Target, the chaperone NapD: MAICSLIVQANPQCLDTVKESLGAMKGVEVHAHNEQGKMVVSIDHPSRTYCSQAMSDMTQIQGVMSTSLVYEYQEDLEPGFASK

Starting design, a 93-residue minibinder: SNHMKLEATLILRDKNDERYEVDAEVLEVDDSDPERVEIVFRYFDPDDDEYRIGEASFQKSHLEDIGKVPAGPFRAKGYHRAMAFVKRVENEQ

A model of the two together, with the target as the first chain:
């Protein structure tokens, strides 16, 4: 299972359409943006392969100029995360 | 300098992939590093009815640029996935 947080730089003129495109991707959420087109984005999906593909697919969205991985949160398979 | 006032919000996913959004109280802020801020925060674990302590860091420039940022690494005991977001408290007192 995987989760990633990213900064996506979009062309400011495309901000609304980029937000809409990102929000349509499964497991992807836009949390914040500024008026220069920087966006805080997460990918929250149980498949690490999907998360990798989603990051790649983001670069193909019209108006996305770059993506930058901020955090790759660890998978939940560690013994120390005991459930209750 | 621990004068920065921050709020934290956590998104937790349990083993059944159920989503919990949990407010966290920031207890400590260490912004002495020129690039990163380290925080200690307390959150209420909804599954265990217990308060727990978490730690995370974030890049200063992201908070300055956007006003809300991912913070990590953060792992929530008993949850399969977790993420933390931090924002500044509005400065109008």
């Amino acid at each position: 299972m995987a989760i990633c947080s990213l900064i996506v730089q979009a062309n400011p003129q495309c901000l609304d359409t980029v937000k809409e495109s990102l929000g349509a991707m499964k497991g992807v959420e836009v949390h914040a943006h500024n008026e220069q087109g920087k966006m805080v984005v997460s990918i929250d999906h149980p498949s690490r392969t999907y998360c990798s593909q989603a990051m790649s697919d983001m670069t193909q969205i019209q108006g996305v100029m770059s993506t930058s991985l901020v955090y790759e949160y660890q998978e939940d398979l560690e013994p120390g995360f005991a459930s209750k | 300098s621990n004068h920065m006032k921050l709020e934290a919000t956590l998104i937790l996913r349990d083993k059944n992939d159920e989503r919990y959004e949990v407010d966290a109280e920031v207890l400590e802020v260490d912004d002495s590093d020129p690039e990163r801020v380290e925080i200690v925060f307390r959150y209420f674990d909804p599954d265990d009815d217990e308060y727990r302590i978490g730690e995370a860091s974030f890049q200063k420039s992201h908070l300055e640029d956007i006003g809300k940022v991912p913070a990590g690494p953060f792992r929530a005991k008993g949850y399969h996935r977790a993420m933390a977001f931090v924002k500044r408290v509005e400065n109008e007192q």

The site lies mostly on NapD's strands. Target I3, I7, V40 and V70 provide a hydrophobic surface interspersed with S5 and S42, alongside H31, A32, Y71 and Y73 and the charged E29, K38, D44 and D76. The binder meets it with a helix and several strands. Every structure and binding effect here is computed, with none measured at the bench. Each step modifies the baseline, meaning the best design so far.

Step 1 is I53T/S61A. Neither I53, on a binder strand, nor S61, in the helix, keeps a steady contact with NapD. If these edits are applied, predicted binding stays about flat, so the baseline stands. The new residues also stay clear of the target. Hydrogen bonds from binder R36, S57 and G72 to target Y71 disappear, which suggests they contribute little.

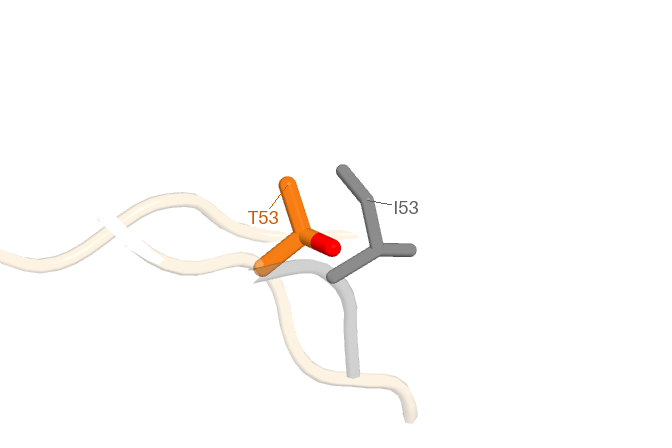
I53T, with the old side chain gray and the new one orange; target residues, blue in close-ups, are too distant to appear here. Dashes in these pictures mark polar contacts in a single prediction; a bond that most other predictions lack is treated as absent in the text.

Step 2 is S57T/K68Y. Strand residue S57 has a backbone hydrogen bond with target Y71, and loop residue K68 rests against target A32. Put simply, the edited binder is expected to stick much as before, and it is not kept. T57 loses the bond, while Y68 covers both target H31 and A32. There seems to be room for a ring here, but no clear reward.

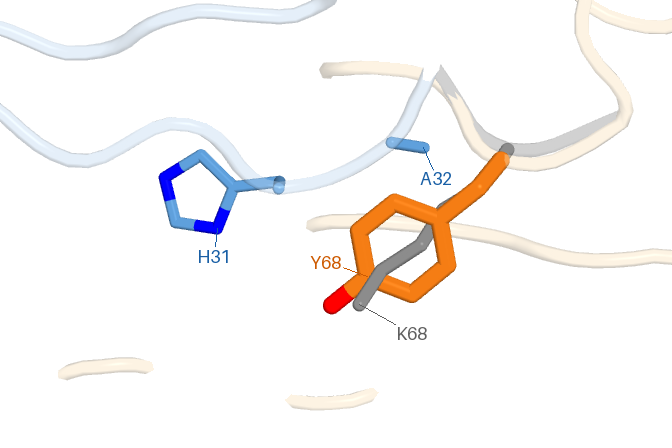
K68Y beside target H31 and A32.

Step 3 is F74I/M83Q. Loop residue F74 only grazes target Y73, whereas M83 lies on a strand against target I3, S42 and D44. Relative to the baseline, the modelled association hardly changes, and neither edit is retained. I74 still grazes Y73, and Q83 keeps the I3 contact while hydrogen bonding to target S5. That bond may make up for the lost packing.

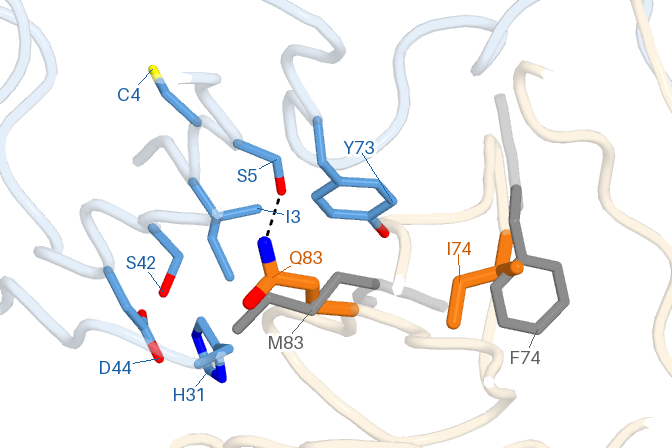
M83Q and F74I with target I3, S5, S42, D44 and Y73.

Step 4 is R75K/R81A. Loop residue R75 has no regular partner, while strand residue R81 lies along target M1, A2 and I3 and forms a salt bridge with D44. Swapped into the baseline, the pair leaves predicted binding about level and is set aside. K75 meets target Y73, and A81 touches I3 and Y73. The lost bridge may be dispensable because binder R13 also pairs with D44.

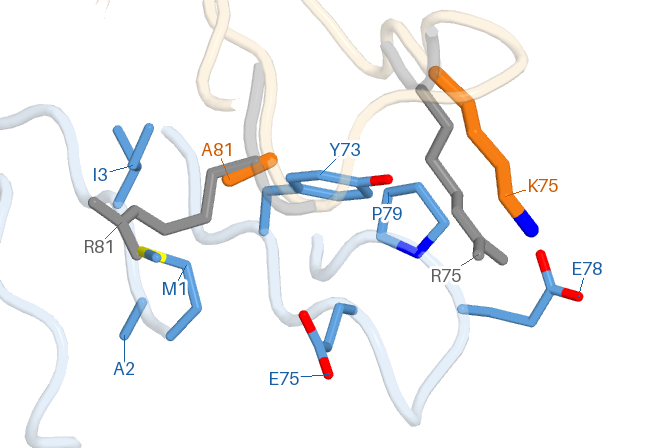
R81A and R75K near target M1, A2, I3 and Y73.

Step 5 is P70E/F85W, both on strands. P70 sits against target S5, V40 and V70, and F85 against H31 and V40. Against NapD, this variant is predicted to perform far worse than the baseline. No reliable bound arrangement emerges, so there are no new contacts to read. Burying a carboxylate beside valines is plausibly costly, and tryptophan may be too bulky, but the two effects cannot be separated.

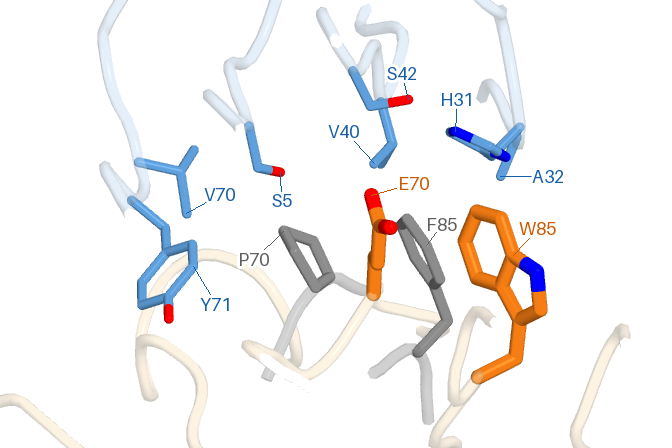
P70E and F85W with target S5, H31, V40 and V70.

Step 6 is R19Y/M83W. Strand residue R19 forms a salt bridge with target E29, and M83 covers target I3, S42 and D44. From what the model says, the pair likely diminishes binding sharply. The binder's placement becomes uncertain. Tyrosine cannot supply arginine's charge, and a rigid indole may fit poorly where flexible methionine sat, so either could be responsible.

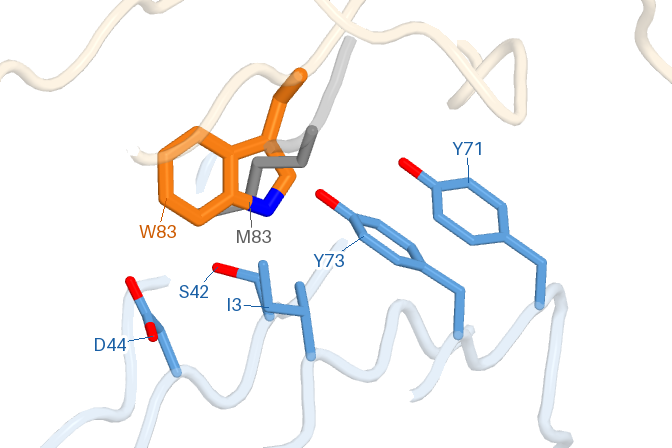
M83W among target I3, S42, D44, Y71 and Y73.

Step 7 is R19P/G78T, replacing the partner of target E29 and a loop glycine with no lasting target contact. If these edits are applied, predicted binding goes down, again without a trustworthy complex. Removal of the E29 salt bridge is the common thread with step 6, although proline could also disturb the strand, and the loop may need glycine's flexibility.

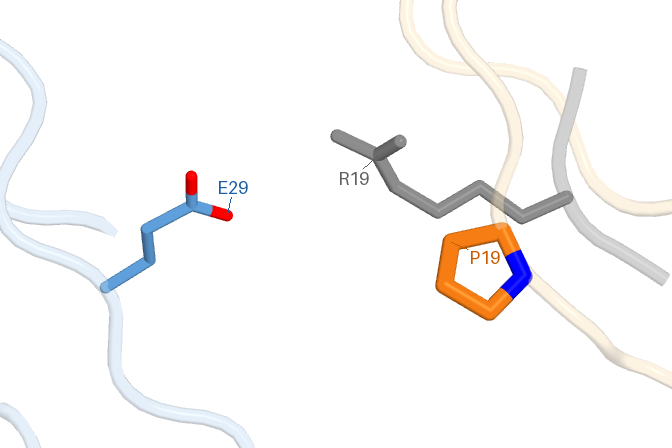
R19P next to target E29.

Step 8 is K68W/F85Q. K68 touches target A32, and F85 covers target H31 and V40. Put simply, this binder is expected to stick less tightly, and its position on NapD is unresolved. Since an aromatic residue at 68 is tolerated in step 2, losing the phenylalanine's hydrophobic packing is the likelier cause, though tryptophan is larger than tyrosine.

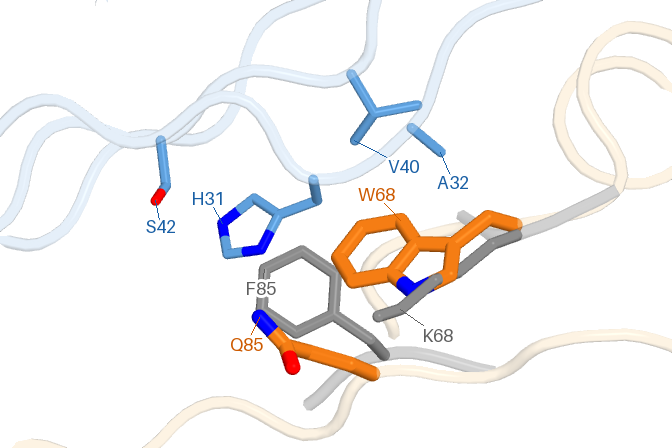
K68W and F85Q with target H31, A32, V40 and S42.

Step 9 is I66V/A71K. Helix residue I66 nestles among target A32, H33, K38 and V40, while strand residue A71 just brushes target Y71. Relative to the baseline, the computed association weakens greatly, with no dependable binding geometry. Valine may underfill the space that isoleucine occupies, or lysine may bring unwelcome bulk and charge next to binder P70.

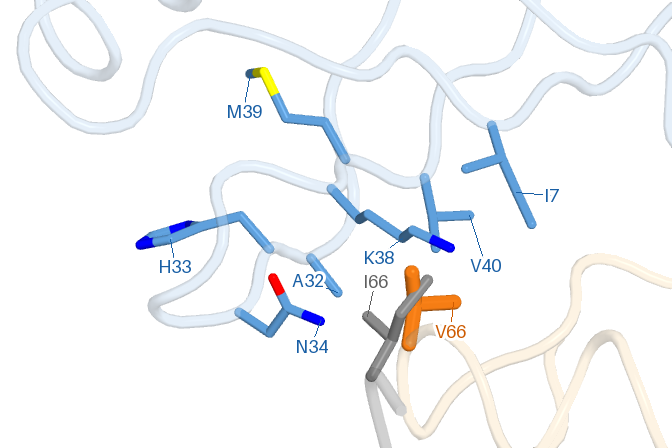
I66V surrounded by target I7, A32, H33, K38 and V40.

Step 10 is R13K/D65K. Strand residue R13 pairs with target D44, and helix residue D65 has a salt bridge to target K38 plus a backbone hydrogen bond with N34. Swapped into the baseline, these edits impair predicted binding. K13 keeps its bridge and K65 the backbone bond, but the K38 pairing is gone, as is binder I66's contact with target A32. New contacts with target K84 do not make up the difference. Placing a positive charge near K38 is the probable liability.

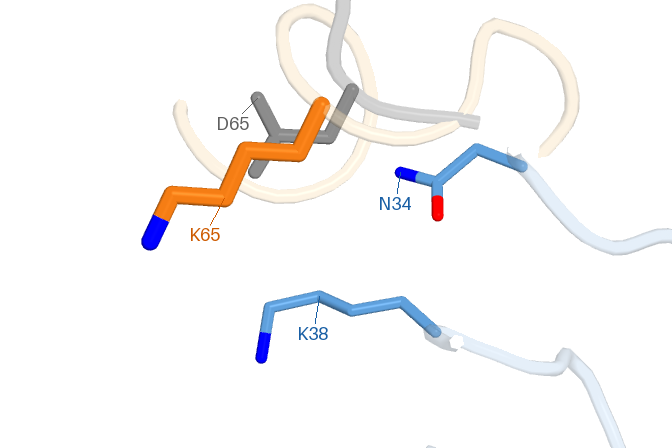
D65K beside target N34 and K38.

Step 11 is D48Q/Y79L, both in loops. D48 has no steady partner on NapD, and Y79 only skims target D76. Against the target, the variant is modelled on par with the baseline, which is still the starting design. Neither new residue engages NapD. Binder F74 and M83 gain packing with target Y71 as the hydrogen bonds to it vanish, again suggesting those bonds are expendable.

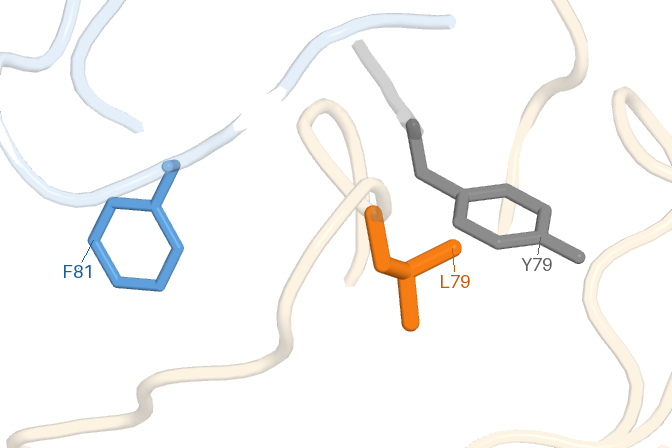
Y79L near target F81.

Step 12 is K60R/H62I, both in the helix. K60 makes no consistent contact, while H62 lies against target I7 and V70. From what the model says, the pair likely enhances binding by a large margin, and it becomes the baseline. I62 touches the same two residues, and R60 remains unengaged. Binder K68 adds a contact with target H31, and the hydrogen bonds to target Y71 drop out. A branched hydrocarbon probably suits I7 and V70 better than a polar imidazole, although neither edit is tested alone.

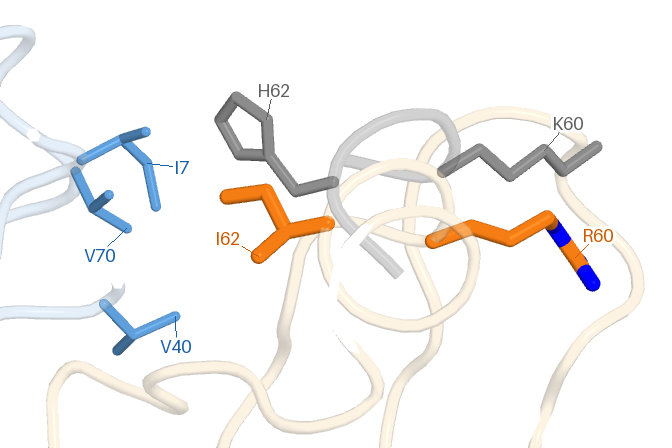
H62I and K60R with target I7, V40 and V70.

Step 13 is M83W/F85T. M83 contacts target I3, S42 and D44, and F85 contacts H31 and V40. If these edits are applied to the new baseline, predicted binding falls. The binder shifts, with W83 against target I3, H31 and S42, and T85 reaching only H31. Binder P70 also loses target V70. A larger residue at 83 and a smaller one at 85 seem to spoil the fit over the valines.

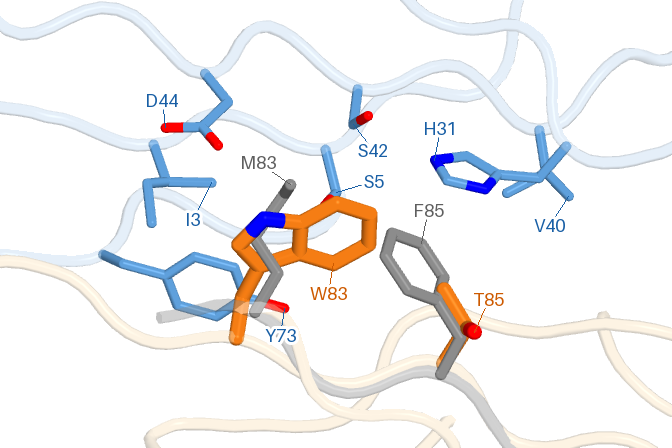
M83W and F85T facing target I3, H31, V40, S42 and D44.

Step 14 is S57T/V69A, at strand positions that have no steady target contact in this baseline. Put simply, the edited binder is predicted to stick more tightly, and both edits are carried forward. Neither new residue holds a contact, though binder K77 now leans on target F81. The contacts do not really explain the gain. S57T brought no evident benefit in step 2, but its partner edit and background were different.

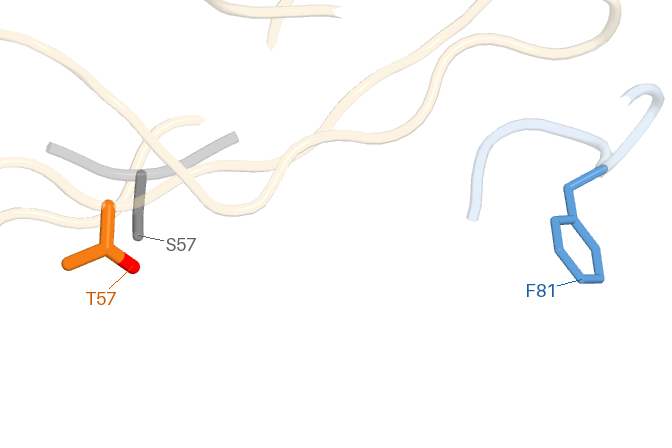
S57T with target F81.

Step 15 is F74L/R81F. Binder F74 lightly touches target Y73, and R81 contacts target A2 and pairs with D44. Relative to the baseline, the modelled association weakens. L74 only brushes target G80 and F81, and the new phenylalanine finds no stable partner. The binder shifts, its R19 pairing with target D44, and a salt bridge from binder R75 to target D76 is lost. Alanine at 81 was tolerated earlier, so a poorly accommodated ring is a more plausible explanation than charge loss alone.

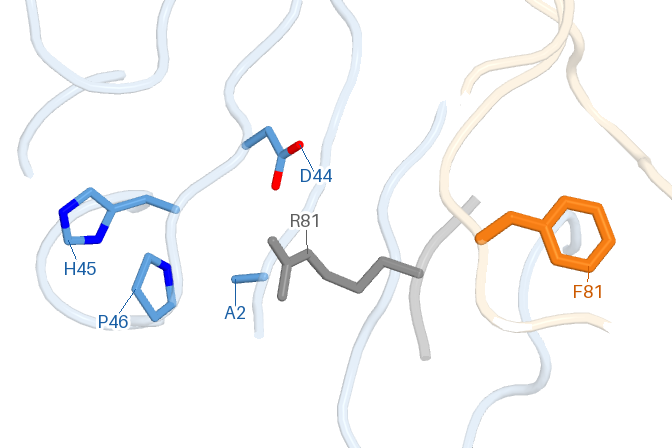
R81F near target A2, D44, H45 and P46.

Step 16 is Y79F/H80W, where a binder loop runs into a strand. Both old residues make only glancing contact with target D76 in this baseline. Swapped in, the pair impairs computed binding. F79 has no regular partner, W80 reaches target M1, and binder K77 leaves target F81. More hydrophobic rings may be a poor match for this acidic stretch of NapD.

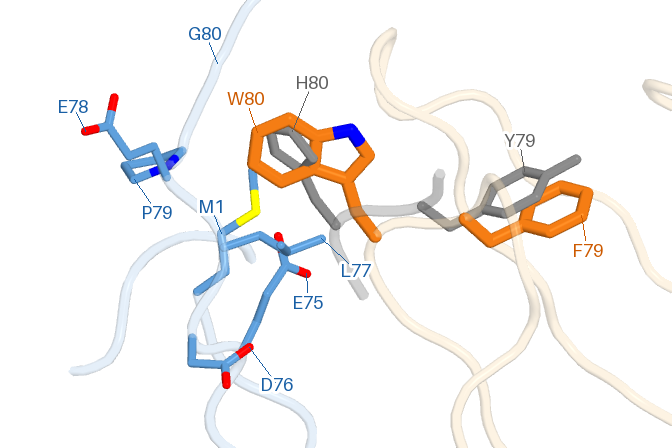
H80W and Y79F with target M1, E75, D76 and E78.

Step 17 is I53T/K68V. I53 has no sustained target contact, and K68 lies across target H31 and A32. Against NapD, the variant is predicted to perform about as well as the baseline, which stays. T53 remains unengaged, and V68 keeps only A32. Binder K77 again loses target F81, this time without an evident cost, so that contact alone is unlikely to explain steps 14 and 16.

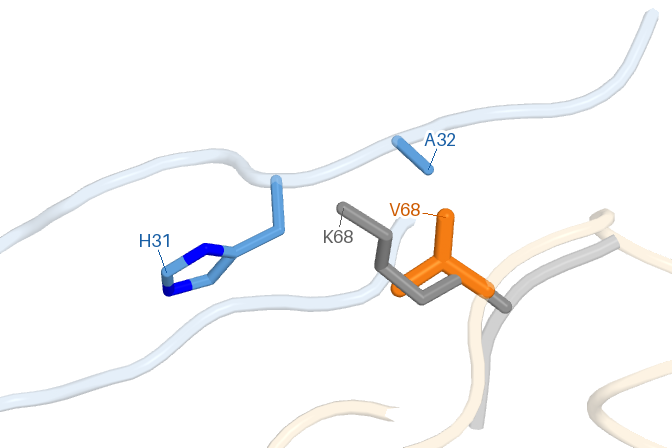
K68V beside target H31 and A32.

The best design carries S57T/K60R/H62I/V69A. It has a confidently modelled interface and is predicted to bind far better than the start: SNHMKLEATLILRDKNDERYEVDAEVLEVDDSDPERVEIVFRYFDPDDDEYRIGEATFQRSILEDIGKAPAGPFRAKGYHRAMAFVKRVENEQ

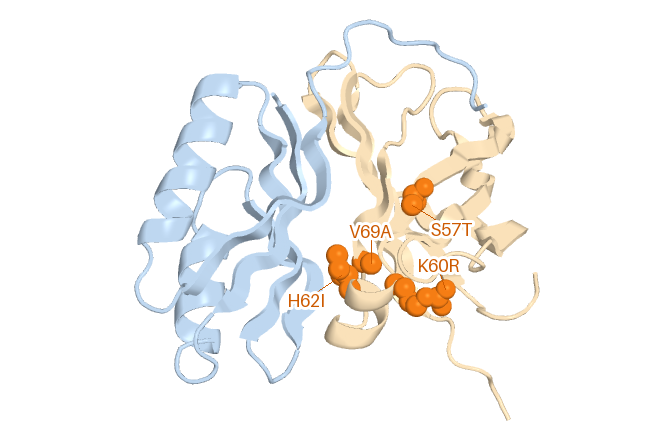
The final complex, with NapD pale blue, the binder pale orange and side chains that differ from the start as orange spheres.

The predictions favor closely fitted hydrophobic side chains over NapD's strands. That means binder I62 on target I7 and V70, I66 among A32, H33, K38 and V40, P70 over S5, V40 and V70, and F85 on H31 and V40. Binder position 83 suits a flexible chain, methionine or glutamine, against target I3. Around this core, the favored design keeps complementary charges: binder R19 for target E29, D65 for K38, and R13 for D44. Binder position 68 accepts lysine, tyrosine or valine, and hydrogen bonds to target Y71 appear optional.

Because the edits come in pairs, blame for any single one is an inference. Still, the predictions argue against giving the binder a charge at 70, a shorter side chain at 66, tryptophan at 83, a replacement for F85 or R19, a positive residue at 65, or more hydrophobic aromatic rings at 79 to 81.